The target was ADP-ribosylation factor from Euplotes crassus.

Target sequence: MGVFVSIWDKLFGEEDKNFKILILGLDQAGKTTILEKIQGKMDGEPVPTIGYNHQKVRMRNVSLDAWDLSGQERMRKIWKHYFVDTGGIIFVIDCTDFDRIEIAKDELNYLLAEPELMNIPILILANKQDIPEAMGVSQLRKNLGVVEEEHKRRIKIQESSAIQDEGLDAGFEWLVKILTNEEDDE

Starting nanobody (VHH), numbered sequentially along the chain: QVQLVESGGGLVQAGDSLRLSCAASGLTFSKYVMGWFRQAPGREREFVASIYGDGSTLYGTDSVKGRFAISRDNAKNTMYLQMNSLKPEDTAVYYCAATPDKVGGRNKVYWGQGTQVTVSS

Structure prediction before any mutation:
């Protein structure tokens, strides 16, 4: 994807800044696939680090840090350690996992309760849309209770299929434009 | 020396309304994201609402949506929280918070001292 590679490479042009992006979601939501798709679309050499319940990749001045959320209070305490210097969040939801949508809602609400994240953009990927039974954005928005009409710089919900590389470009374009302080082209 | 001072708390009956204020000094108000948080005894701090420099708003829980309204007056360096149809579960200390409206960077969060809201049944 030439356009997607182009948008991510804009972060490399900001040489005096370091960009830390968290990729959050329950297990099996597609976080690893998304991390791999981003890496494959950037012009750089990845430096991976694998730890307990998370996977980190650094590529020049960009850091991607994927955490497997469990909803356990202990894991939430660990996350707070990593909120420092976070520039953006990609929150991945498996839209076929109806049984755990409420858990995903609780984790999102926890992020919203963190004052250090009040000004941090959150890209919500409504993932696995290649599966016909997947919950669509309208129903997901109702279940999450997030009012996206305040969307400009803070929250965007984007339908995606990470496996088929669909919808990711639009979501990433929104996020990168905010991170680079580009003008909003409505 | 940023200072945030909350006011407007008190004891009210269920169903009543209150308006909280947060007066800010020592900052360029229009360049800050302002937020309300609350904490009831024995419970974790809960996000209530935030309002950005461009006027956009975000609300935390389903229980506050439709009942609470956040606003700001940049000319007066003041943020407000209008709380309607109050319930006993809204009883908490309400805190004002401020952080620079700056995307992609580390932000220091400034806090007020809190104002008590008590809703009797």

All structures and effects on binding described here were computed, and none was measured.

## Mutant 1: T99E

T99E in the binder's CDR3 ranked far lower than the starting design, which remained the template. T99 had rested against the target's M118 and N119, whereas the mutant could not be placed reliably on the target. A longer, charged side chain was probably hard to accommodate beside the hydrophobic methionine.

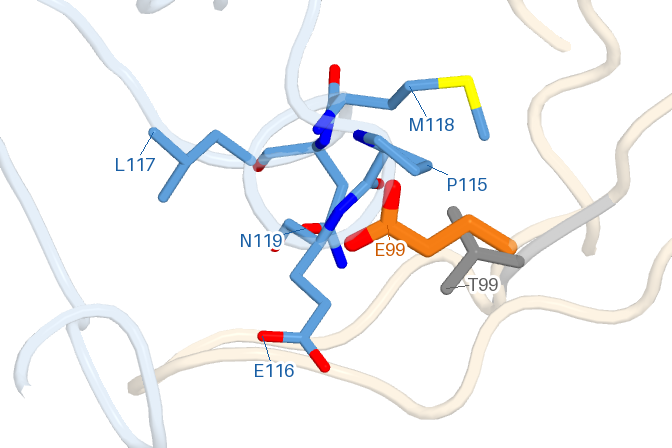
T99E laid onto the earlier design's pose near target residues P115 to N119, with the old side chain gray, the new one orange and the target's residues blue. Dashes in these pictures mark polar contacts in a single prediction; the text follows the consensus of the predictions, so the two can differ.

## Mutant 2: S56R

S56R in CDR2 was predicted to be harmful and was dropped. The serine had only grazed the target's E150. Arginine might have paired with that glutamate, but the predicted complex became uncertain, leaving no contacts to explain the loss.

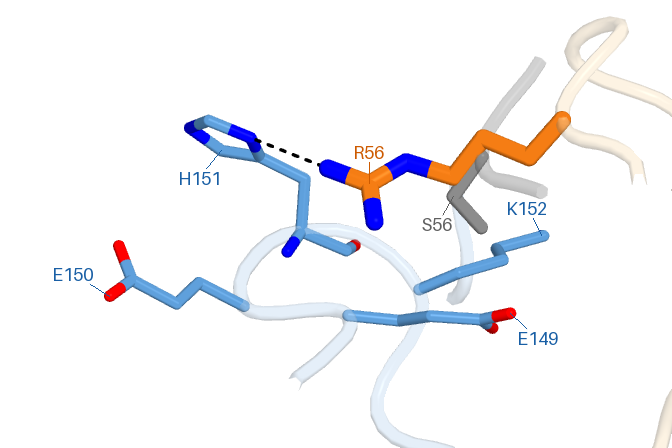
S56R with target residues E149, E150, H151 and K152.

## Mutant 3: V33Q

With V33Q in CDR1, computed binding went down sharply, so the template kept its valine. V33 had lain against the target's N119, and glutamine gave no dependable binding mode. A long, polar side chain may have fitted poorly where a compact, nonpolar one had sat.

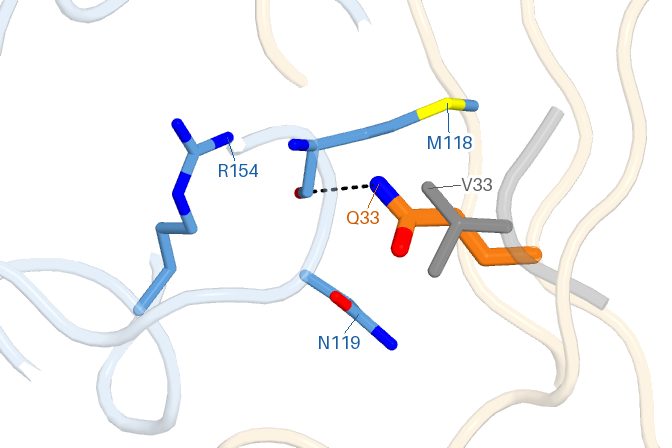
V33Q with target residues M118, N119 and R154.

## Mutant 4: R106P

R106P in CDR3 ranked higher and became the template. The arginine had leaned on the target's D85 without forming a salt bridge. Proline made only slight contact there, and the binder's F37 lost its contact with target A113. These losses did not explain the gain, though the long arginine may have been an awkward fit.

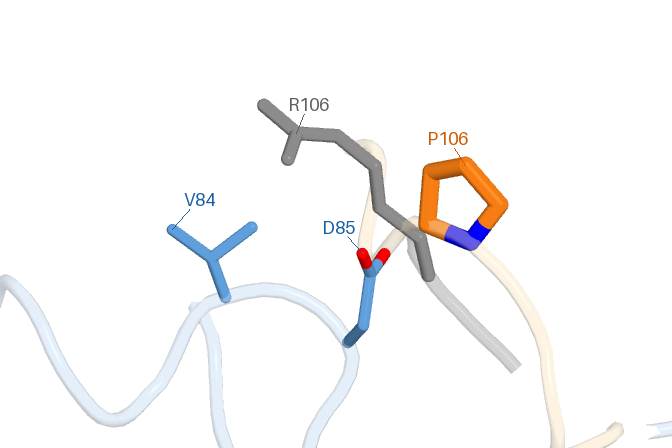
R106P with target residues V84 and D85.

## Mutant 5: Y59L

Y59L in CDR2 was predicted to be neutral, and the R106P template stayed. Neither tyrosine nor leucine made a lasting contact with the target, which suggested that the aromatic ring contributed little to the interface.

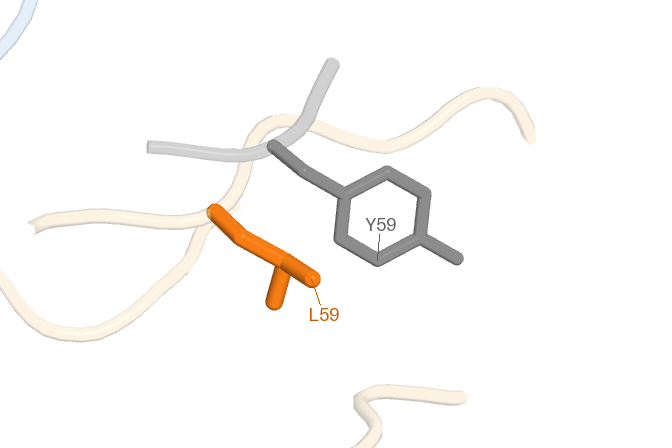
Y59L, with no target residue close enough to be drawn.

## Mutant 6: G35D

G35D in CDR1 was predicted to be strongly deleterious and was discarded. The glycine had sat at the edge of contact with the target's M118, and with aspartate the binder's placement became unreliable. Adding both bulk and charge probably crowded the space beside the methionine.

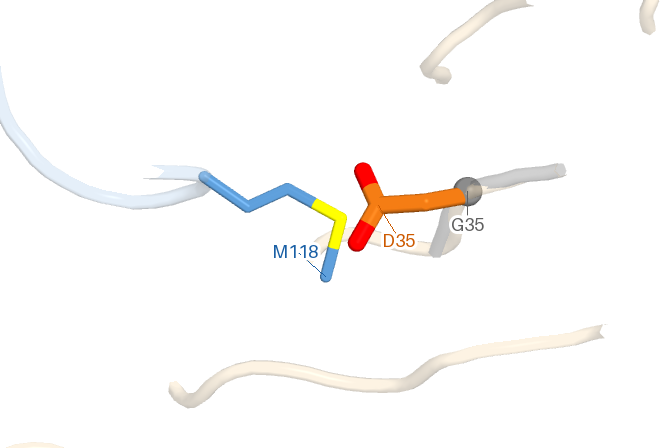
G35D laid onto the earlier design's pose, with target residue M118.

## Mutant 7: T57Q

T57Q in CDR2 ranked level with the template and was not adopted. The backbone of T57 had made a hydrogen bond to the target's H151, while glutamine only brushed that residue. The bond therefore appeared dispensable.

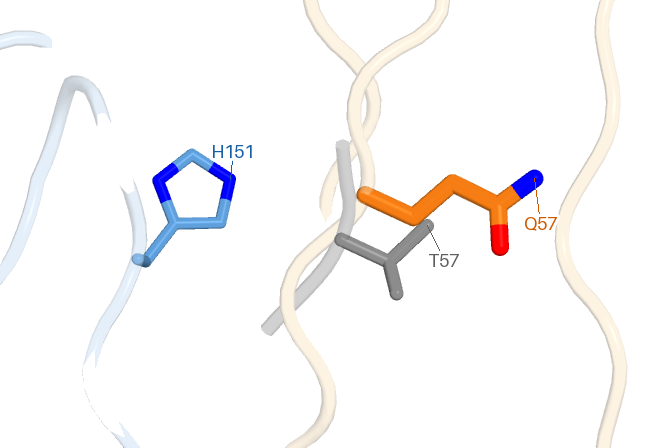
T57Q with target residue H151.

## Mutant 8: V109H

The CDR3 mutant V109H ranked far below the template and was set aside. Valine had nestled against P115 and E116 in a target helix, but histidine yielded no trustworthy complex. The larger, more polar ring probably suited the surface of the target's proline less well.

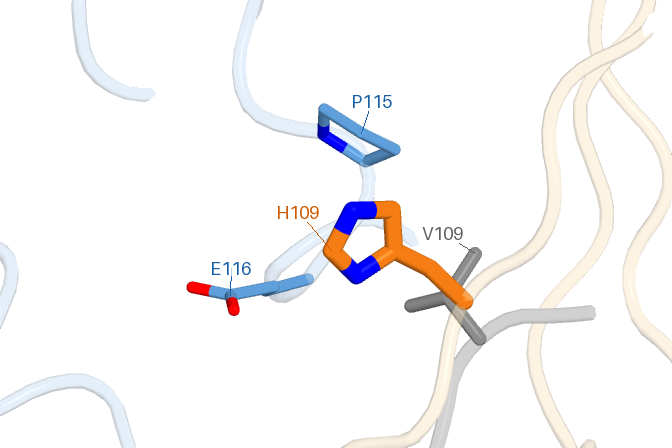
V109H with target residues P115 and E116.

## Mutant 9: T99V/V103I

T99V/V103I in CDR3 left computed binding about the same, and neither mutation was kept. V99 touched the target's M118 and N119 as threonine had, while I103 retained the contact with target G87 and also reached L179. The binder's T57 and L58 lost their contacts with target H151. Valine has nearly the shape of threonine, so the result suggested that position 99 could do without a hydroxyl, although the pair was only tested together.

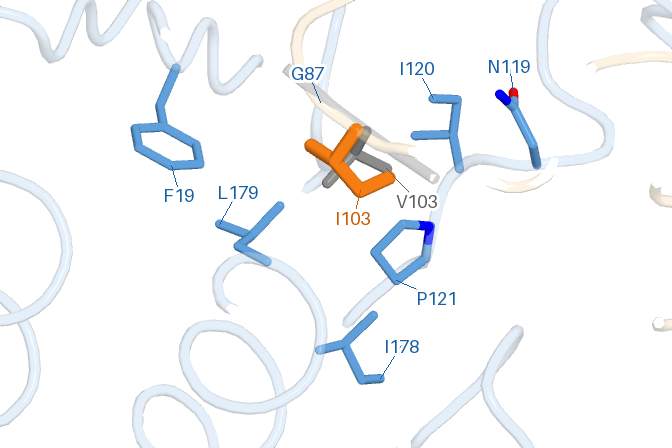
V103I with nearby target residues, including G87, P121, I178 and L179.

## Mutant 10: G35S

The CDR1 mutant G35S was predicted to bind more weakly, and glycine stayed. Like glycine, serine hardly reached the target's M118, but that methionine lost contact with the binder's T99 and met its F47 instead. Together with G35D, this suggested that even a small side chain at position 35 disturbed the seating of the methionine.

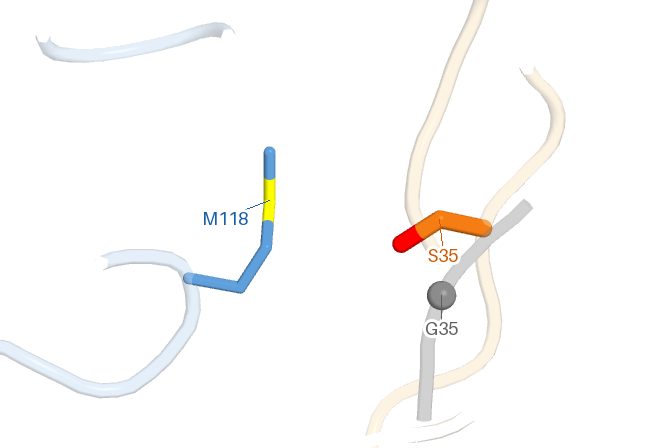
G35S with target residue M118.

## Mutant 11: G105N/N107Q

G105N/N107Q in CDR3 was predicted to be harmless but no improvement, so the template was unchanged. Position 105 traded a faint contact with the target's D85 for faint ones with N119 and I120. N107 had hydrogen-bonded to the target backbone at T86 and E116, whereas Q107 simply lay against N119.

Elsewhere, the hydrogen bond to target H151 passed from the binder's T57 to S56, and its V103 moved from target G87 to I178. The gains and losses may have balanced.

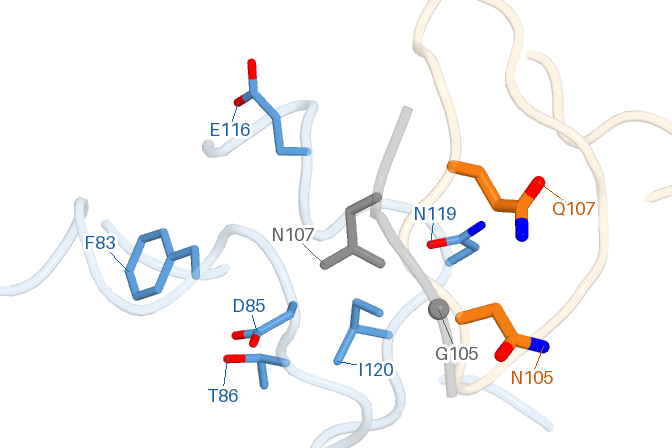
G105N/N107Q with target residues F83, D85, T86, E116, N119 and I120.

## Mutant 12: P106N

P106N in CDR3 made no real difference to the ranking, and proline was retained. Both residues only skimmed the target's D85. Since asparagine served about as well, the earlier gain from R106P probably owed more to removing arginine than to the rigidity of proline.

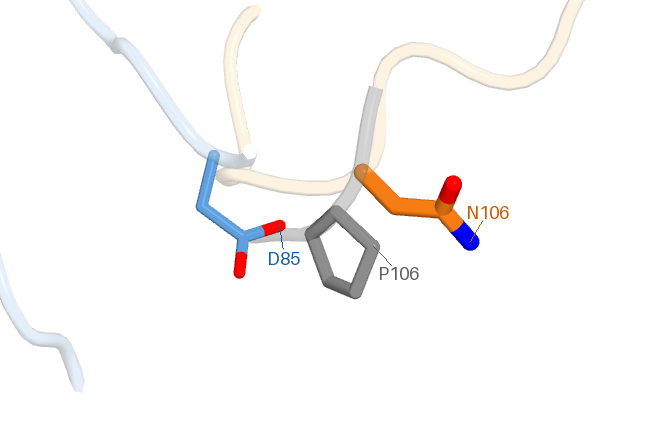
P106N with target residue D85.

## Mutant 13: G105P

Computed binding went up with G105P in CDR3, making G105P/R106P the template. Glycine had scarcely met the target's D85, but the proline ring settled against it. The binder's K102 gained a contact with target N181 and a salt bridge with E183, and its N107 formed a backbone-to-backbone hydrogen bond with target V84. Replacing flexible glycine with proline may have held the loop in a shape that suited this surface.

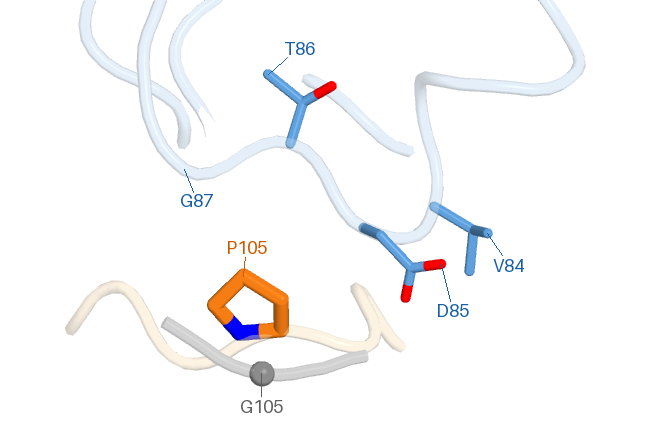
G105P with target residues V84, D85, T86 and G87.

## Mutant 14: V33A

V33A in CDR1 was predicted to bind much more weakly and was not carried forward. In this template, valine sat against the target's M118, whereas alanine made only marginal contact with M118 and N119. The binder's K102 lost its contacts with target N181 and E183, and its V103 slid from target G87 to I178. With both a smaller and a longer residue ranking far lower, position 33 seemed to need the size and shape of valine.

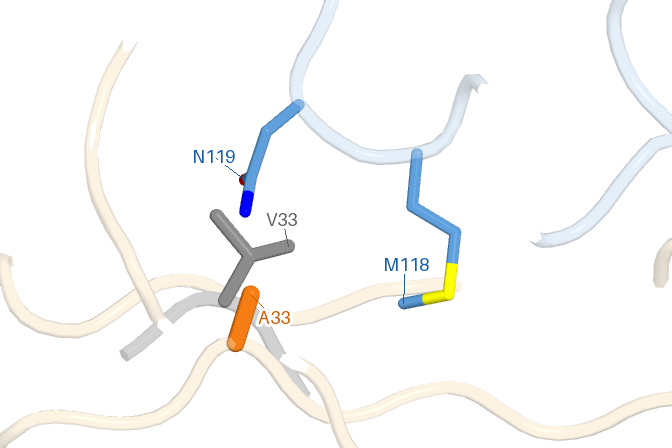
V33A with target residues M118 and N119.

## Mutant 15: G35S/Y59R

G35S/Y59R, spanning CDR1 and CDR2, ranked lower, and the template stood. Position 35 stayed at the fringe of the target's M118, while position 59 exchanged a slight contact with target V146 for one with E149, without a salt bridge.

As with G35S alone, target M118 left the binder's T99 and met F47, and this time it also left F37. The binder's L58 lost target I155, and its V103 gained I178. The repeated pattern pointed to G35S as a likely cause, leaving the effect of Y59R unclear.

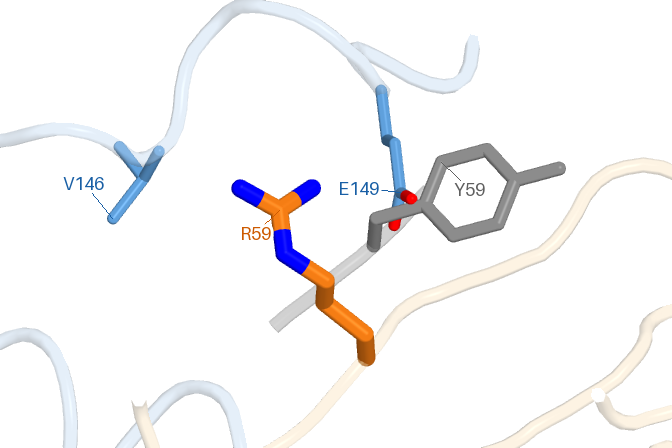
Y59R with target residues V146 and E149.

## Mutant 16: A97Y/D101S

A97Y/D101S in CDR3 was predicted to be very harmful, and both mutations were dropped. A97 and D101 had made little contact with the target's M118 and N119, respectively. Y97 pressed against M118, and the backbone of S101 hydrogen-bonded to N119.

However, the binder shifted on the target. Its T99 lost both M118 and N119, its F47 met M118, its L58 moved from target I155 to R153, and its V103 reached R154. The bulky tyrosine may have forced this rearrangement, but neither mutation was tested alone.

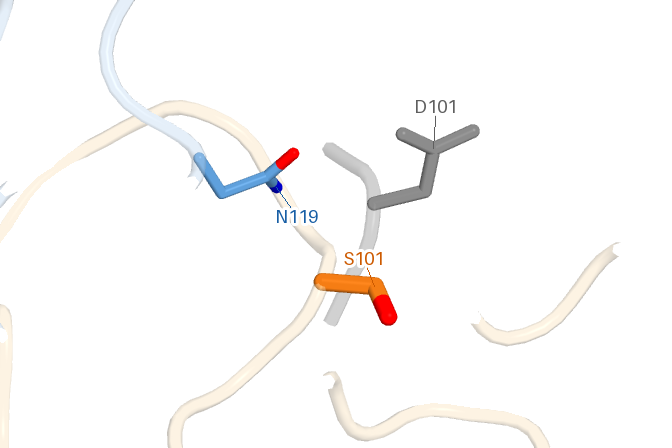
D101S with target residue N119.

## Mutant 17: Y59L/N107G

Y59L/N107G, in CDR2 and CDR3, was predicted to be beneficial and became the template. Position 59 swapped a light touch on the target's V146 for one on V147. N107 had hydrogen-bonded to the target backbone at F83, V84, T86 and E116 and lain against V84, E116 and I120, yet glycine kept no stable contact.

Elsewhere, the binder's V33 gained target N119, its F37 took over target A113 from F47, and its E44 formed a salt bridge with target R76. The binder's T99 and P100 lost their contacts with N119. Y59L had been neutral on an earlier template, so N107G was the likelier source of the gain, though it was never tested alone. Removing the asparagine may have made room for the binder's P106, which now lay against V84, E116 and I120.

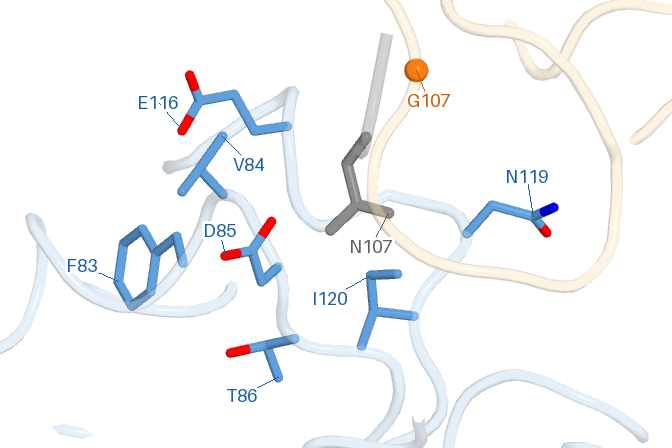
N107G with target residues F83, V84, D85, T86, E116, N119 and I120.

## Final design and target preferences

The best design carried Y59L/G105P/R106P/N107G. It ranked far higher than the starting nanobody, and its interface was predicted with confidence.

Final sequence: QVQLVESGGGLVQAGDSLRLSCAASGLTFSKYVMGWFRQAPGREREFVASIYGDGSTLLGTDSVKGRFAISRDNAKNTMYLQMNSLKPEDTAVYYCAATPDKVGPPGKVYWGQGTQVTVSS

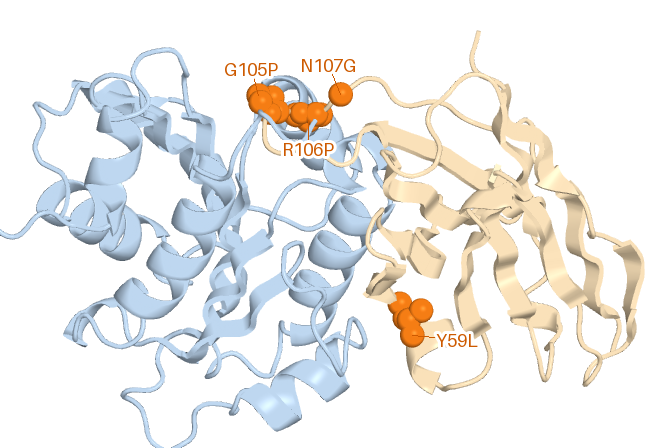
The whole final complex, with the target pale blue, the binder pale orange and side chains that differ from the start as orange spheres.

The predicted interface centered on the target's L112 to N119. The binder's V33, F37 and T99 surrounded M118, its F37, V109 and W111 covered P115, and its F47 met L112. Hydrogen bonds ran from the binder's Y52 to the backbone of M118, and from D101 and the K102 backbone to N119. Around this center, the binder's L58 lay against target V147, R154 and I155, its S56 hydrogen-bonded to H151, and its V103 met L179 and N181. Framework residues E44 and R45 formed salt bridges with target R76 and E114, though each also sat near a like charge.

The predictions favored a close, largely nonpolar fit at the center, with valine at binder positions 33 and 109, glycine at 35, and threonine or possibly valine at 99. They disfavored added charge or bulk near the target's M118 and P115, as well as shrinking the binder's V33. Near the target's V84 and D85, they favored proline at binder position 105, proline or asparagine at 106, and probably glycine at 107, even at the cost of hydrogen bonds. Binder positions 57 and 59 appeared more tolerant, while arginine was best avoided at 56 and 106.